The starting design is a 67-residue minibinder against a prolyl 4-hydroxylase alpha subunit Fe(2+) 2OG dioxygenase domain-containing protein from Sulfuricaulis. All structures and binding outcomes here are computed, and none has been measured.

Target sequence: MGPVKNPESNAGSSLYRIGECRDCDALNAALLARIKLLSQDEIVRRHHYLGGRYENIYLKLESVPELRVILDLATAQAAHLLSRPKQHLRLGWWLNIMQPGDITYPHTHDEGDELLSGVYYIEAPPRSGRLLLMQDAQRAEIEPQAGRFVYFAPDVIHEVTRNESGHPRISIGFNLGPAQA

Starting binder: MADYRKLSPELRRLALAQIEDVLRAAGLADEITAEEYLAEDPTIGDFPGSPDYERRVRRGEIKPFAQ

The two are predicted to dock like this:
Amino acid sequence: MGPVKNPESNAGSSLYRIGECRDCDALNAALLARIKLLSQDEIVRRHHYLGGRYENIYLKLESVPELRVILDLATAQAAHLLSRPKQHLRLGWWLNIMQPGDITYPHTHDEGDELLSGVYYIEAPPRSGRLLLMQDAQRAEIEPQAGRFVYFAPDVIHEVTRNESGHPRISIGFNLGPAQA
Amino acid sequence: MADYRKLSPELRRLALAQIEDVLRAAGLADEITAEEYLAEDPTIGDFPGSPDYERRVRRGEIKPFAQ
Repeated sequence: MGPVKNPESNAGSSLYRIGECRDCDALNAALLARIKLLSQDEIVRRHHYLGGRYENIYLKLESVPELRVILDLATAQAAHLLSRPKQHLRLGWWLNIMQPGDITYPHTHDEGDELLSGVYYIEAPPRSGRLLLMQDAQRAEIEPQAGRFVYFAPDVIHEVTRNESGHPRISIGFNLGPAQA
Repeated sequence: MADYRKLSPELRRLALAQIEDVLRAAGLADEITAEEYLAEDPTIGDFPGSPDYERRVRRGEIKPFAQ
């Protein structure tokens, strides 16, 4: 079994795959330190304004160089899941910070040529929000966990429930698509 | 894209171990090392807002990612 596998007991297991970054504490701590130091001129773009915040924050990778590890791992795991060489894929990514009380609203990623969507959790306190996936009559709820990847098809509707913890929930969202249209 | 040279030795080692796991699961571990795999360019690390990304989208070379 590879680093990505179906959960054994989840009723919606056909909707997603789980991946892991093992022994991630030092990496996630480095990522958090970088994110805390971000200045406004390091933000390339903000998008998806809902509920009083931008859900997607786009950064220069040079501002968070340790993130390259996660992006390369996501590309490798996605290449395996899709049975494609990584040279056939391109990756787009963004930062999502959910403060206490924030929600990520329901949406899909199927307006382009996306092949796979995913999320990586850098910081996920208890009660900080569950990922809800919905497609047709199927539903799944996934707890965030630092070091976890969740992959799903771009046309799966997804949202994150309210962060009811007292701390930020910090994740990297991403899409994989063909390198050429 | 950031260069792995700027990562601590510990983080670089962790990164290689993660890639080794993926290559093993994919049945590729006897064909390529994690170091060789990471040395191959990832296919186009395009990000919204970069000049190359916007140019390529306008030219129809790639489609914009949805949010």

The binder's first two helices lie against a helical face of the target, while its tail reaches the strands around target R90 and N175. Below, substituted residues belong to the binder, and their contact partners to the target.

The first mutant combines D21W, replacing a salt bridge to R22, with I44T, at a residue that grazes L91. Computed binding is essentially unchanged, so the starting design remains the current lead. W21 lies against G2, P3, E20 and R22 and hydrogen-bonds to the target's M1 backbone, perhaps offsetting the lost bridge. T44 still only grazes L91.

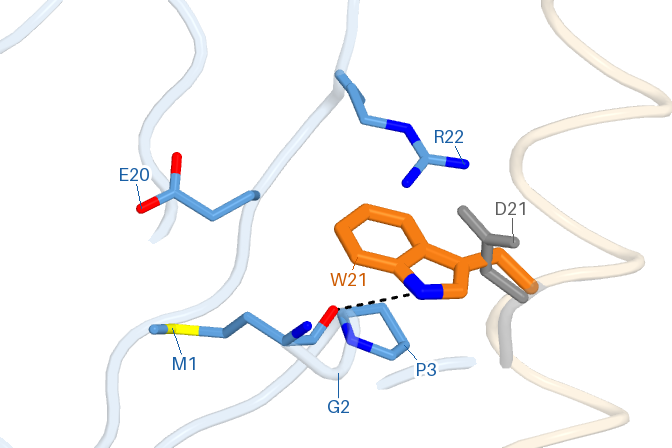
D21W beside target M1, G2, P3, E20 and R22, with the old side chain gray, the new one orange and target residues blue. Each close-up shows one of several predicted models, with close polar atoms joined by dashes; some don't hold up in repeat predictions, and the text doesn't count them.

Q18N shortens a residue that touches C21, R22 and L73, while D21Q removes the charge facing R22. The modelled interaction gets stronger, and this mutant becomes the current lead. N18 keeps those contacts and a hydrogen bond to the R22 backbone, whereas Q21 hardly reaches R22. The shorter amide may fit better, but the contacts do not explain the gain.

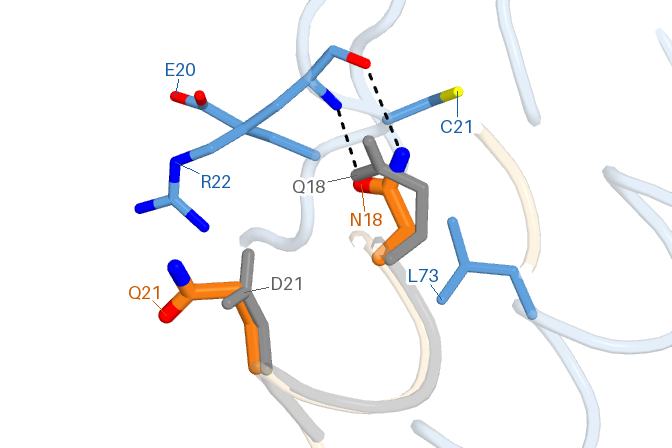
Q18N and D21Q with target E20, C21, R22 and L73.

L7H alters a contact with E66, and Y37L replaces a ring resting on A76 and K86. Computed binding drops sharply, and the pair is discarded. No reliable placement of the binder emerges, so any explanation is tentative, but leucine may cover too little of the surface beneath the tyrosine.

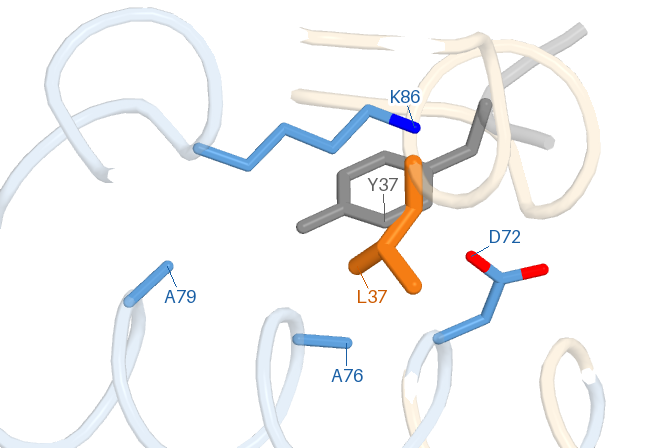
Y37L, laid onto the earlier design's pose, near target D72, A76, A79 and K86.

Next, I19M changes a residue touching L73, and K63N one that meets D113 and hydrogen-bonds to R90 through its backbone. The mutant scores level with the current lead and is not kept. The binder shifts, with M19 reaching D72, L73 and A76 and N63 hydrogen-bonding to E111, possibly trading old contacts for equivalent ones.

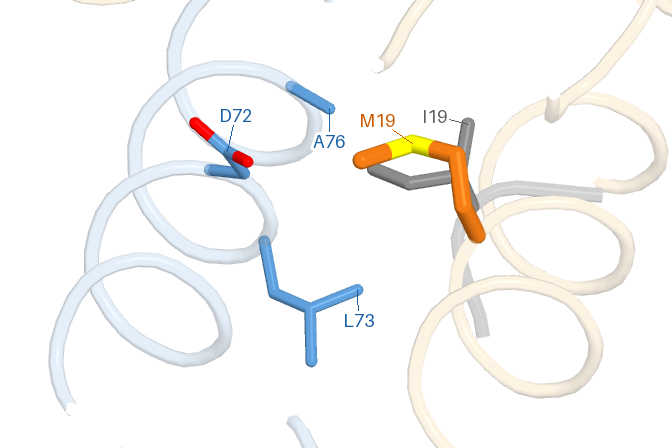
I19M with target D72, L73 and A76.

L11 sits against target A26, L27 and E66, and F47 against L59. Substituting both, as L11F and F47Y, makes no appreciable difference to computed binding, and neither is retained. F11 additionally reaches A30, and Y47 moves to K60. Both sites seem to tolerate a larger side chain.

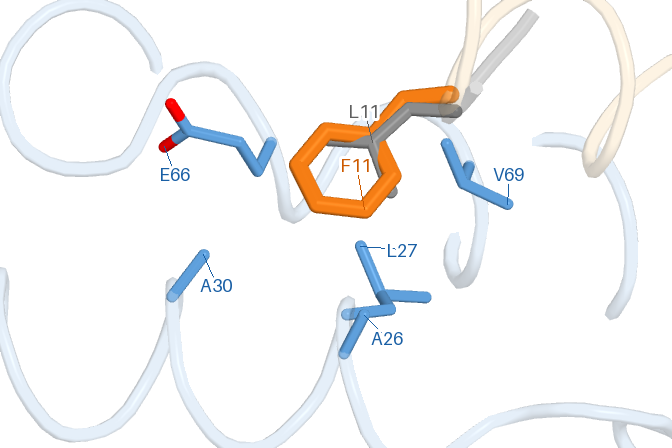
L11F among target A26, L27, A30, E66 and V69.

D3E lengthens an acid at the edge of R68, and V22F enlarges a contact with A76 and Q77. The modelled interaction is about as strong as before, so the current lead stands. E3 meets R68 and F22 extends to P3 and H80, but the binder's A26 loses H80, which may cancel the benefit.

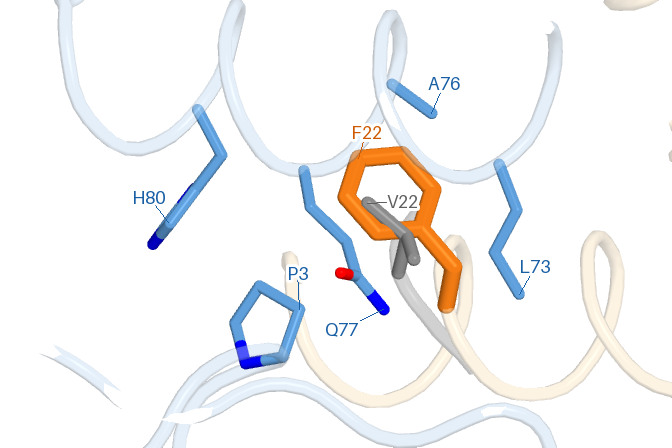
V22F with target P3, L73, A76, Q77 and H80.

G45D adds a side chain where glycine skims L91, and F47Y again changes the ring beside L59. Together they are predicted to stabilize the complex, and both are carried forward. D45 forms a salt bridge with R90 and a backbone hydrogen bond with L91, while Y47 contacts V44, Y58 and K60. Since F47Y brought no gain alongside L11F, the aspartate is the likelier contributor, though it is not tested alone.

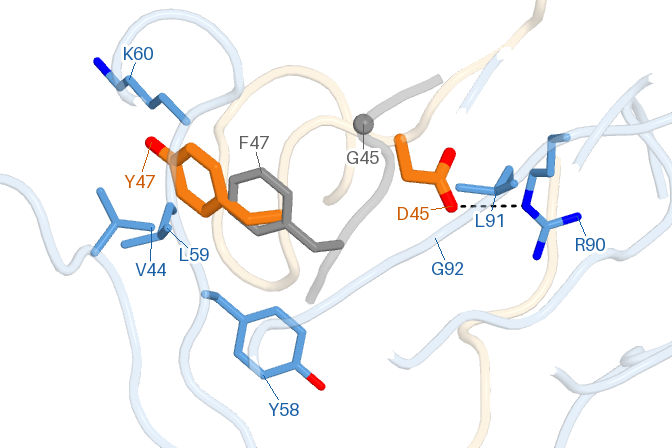
F47Y and G45D with target V44, Y58, K60, R90 and L91.

E10K reverses a charge on the fringe of target A26, and L38E replaces a leucine lying against D72. This mutant scores far below the current lead and is dropped. K10 now touches A26, but E38 brings its carboxylate close to that of D72, making repulsion the probable cause.

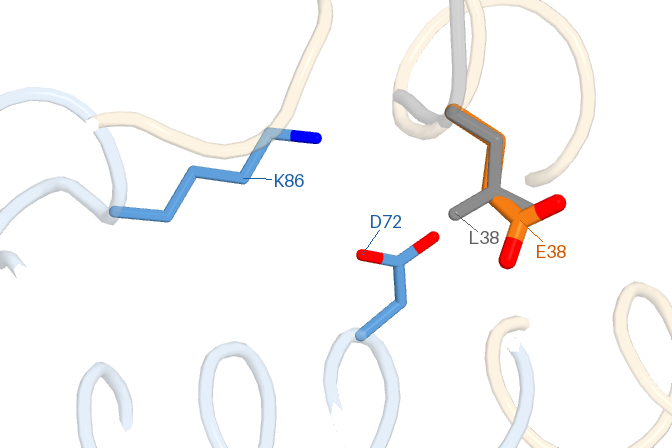
L38E near target D72 and K86.

G60A and E61Q alter neighbours by the target's C-terminus, where G60 brushes A181 and E61 makes a backbone hydrogen bond with it. Computed binding holds steady, and the current lead is unchanged. A60 grazes D113 and Q61 has no lasting partner, suggesting that the bond to A181 is dispensable.

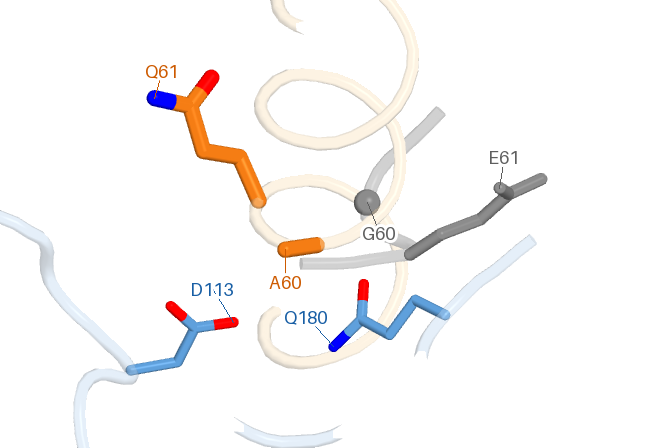
E61Q and G60A near target D113 and Q180, with the old binder laid onto the new pose.

M1E changes a residue in marginal contact with E62, and K63H the lysine beside R90 and D113. The pair is predicted to destabilize the complex and is set aside. H63 keeps the lysine's contacts, and the E1 backbone bonds to R68, but the binder's A2 and D41 lose their polar links to that arginine. Those losses, or reduced positive charge near D113, could be responsible.

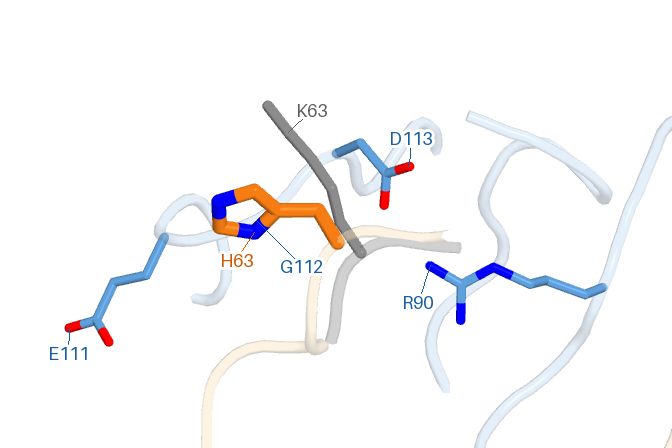
K63H with target R90, E111, G112 and D113.

P42K replaces a proline touching R68, D72 and T75, while F65L shrinks a ring nestled among R90 to G92, E114 and N175 to G177. The modelled interaction gets weaker, so neither is kept. K42 contacts T75 and K86, and L65 retains only R90 and L91. An underfilled site is a plausible reason, although the lysine may also contribute.

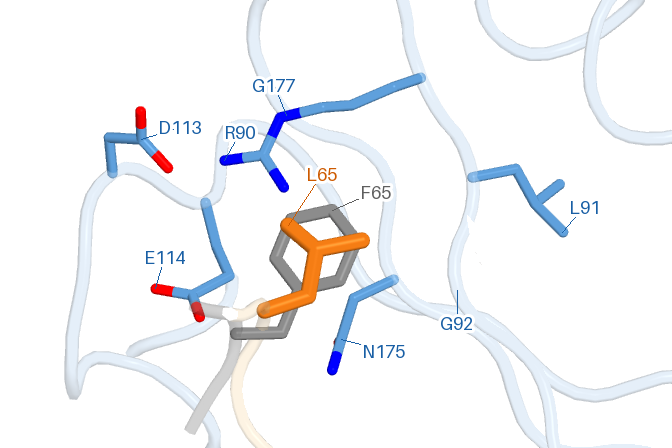
F65L with target R90, L91, G92, E114, N175 and G177.

Y37Q and F65K substitute polar side chains for the ring on A76 and K86 and the ring between R90 and N175. Computed binding goes down steeply, and the current lead stays. The binder has no dependable modelled position. Both rings may be anchors, but their separate contributions are unresolved.

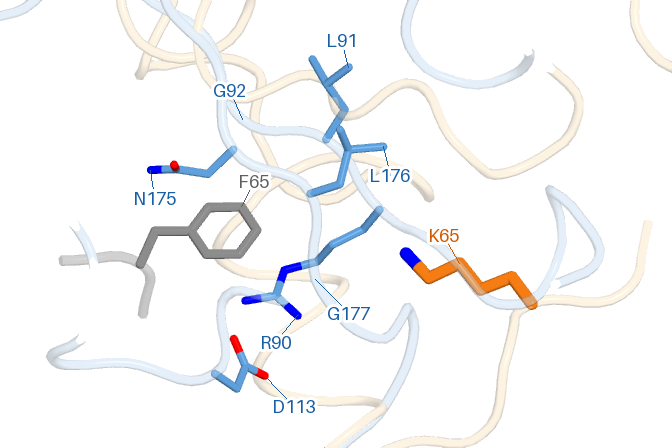
F65K, laid onto the earlier design's pose, near target R90, G92, N175 and G177.

A25V enlarges a residue just within reach of H80, and D45M replaces the acid bonded to R90 and L91. The mutant scores below the current lead and is not adopted. V25 remains peripheral, while M45 turns toward L61, R68 and L71. These new contacts apparently cannot replace the salt bridge and backbone bond.

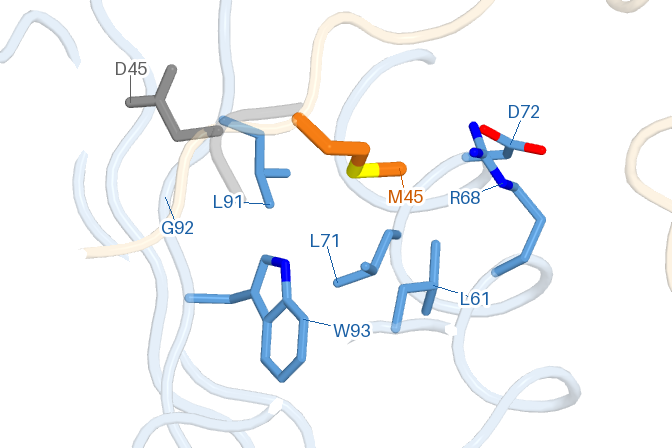
D45M with target L61, R68, L71 and L91.

Q21D restores the original acid where glutamine touches R22, and R24E reverses a charge with no persistent target contact. Computed binding goes up, making this the current lead. D21 regains its salt bridge to R22 and touches P3, while E24 remains unpartnered. The bridge probably helps, which would imply that the earlier gain came from N18, though E24 could also act through overall charge.

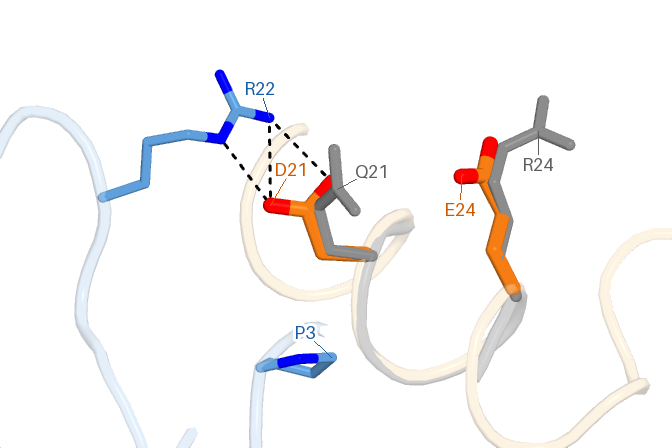
Q21D and R24E with target P3 and R22.

I44L reshapes a contact with L71, and E61Y puts a ring on the residue bonded to A181. The modelled interaction weakens, and both are left behind. The binder shifts, with L44 adding L91 and Y61 meeting E111, while contacts with D23 and T75 disappear. That rearrangement seems a better explanation than losing A181, which was tolerated before.

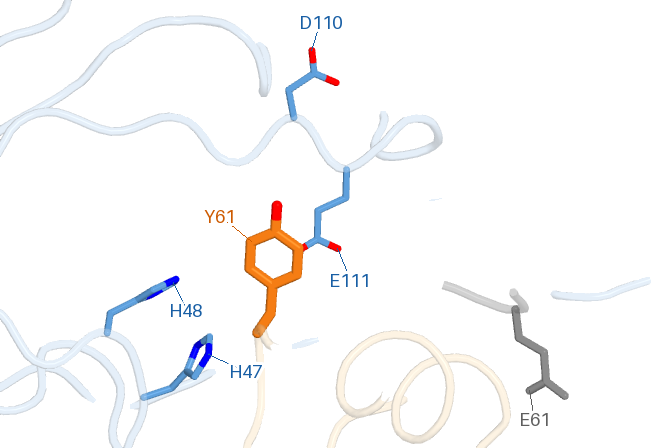
E61Y near target H47, H48, D110 and E111, with the old binder laid onto the new pose.

The best design overall carries Q18N, R24E, G45D and F47Y. It scores far above the start in computed binding, and its interface is predicted with confidence.

Final binder: MADYRKLSPELRRLALANIEDVLEAAGLADEITAEEYLAEDPTIDDYPGSPDYERRVRRGEIKPFAQ

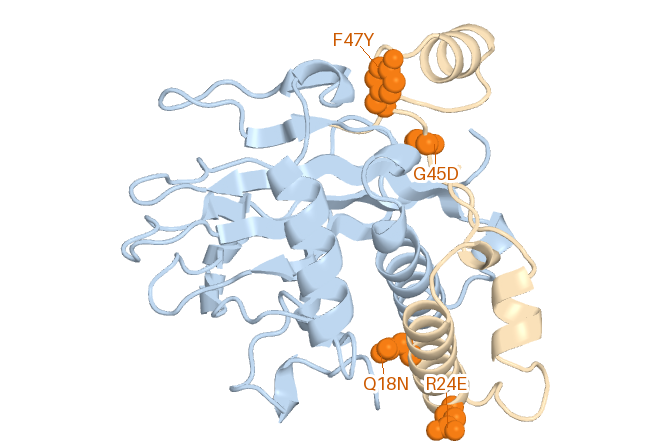
The final complex, with the target pale blue, the binder pale orange and side chains that differ from the start as orange spheres.

The predictions favor binder aspartates at 45 and probably 21, facing target R90 and R22, and a short amide at 18 beside the R22 backbone. They favor keeping aromatic rings at 37, over A76 and K86, and at 65, between R90 and N175, with Y47 alongside Y58 and K60. Extra bulk at 11, 19 and 22 appears tolerated but unrewarded. The changes to avoid, all inferred from paired substitutions, are an acid at 38 next to target D72, smaller or polar replacements for the rings at 37 and 65, and a hydrophobic residue in place of D45.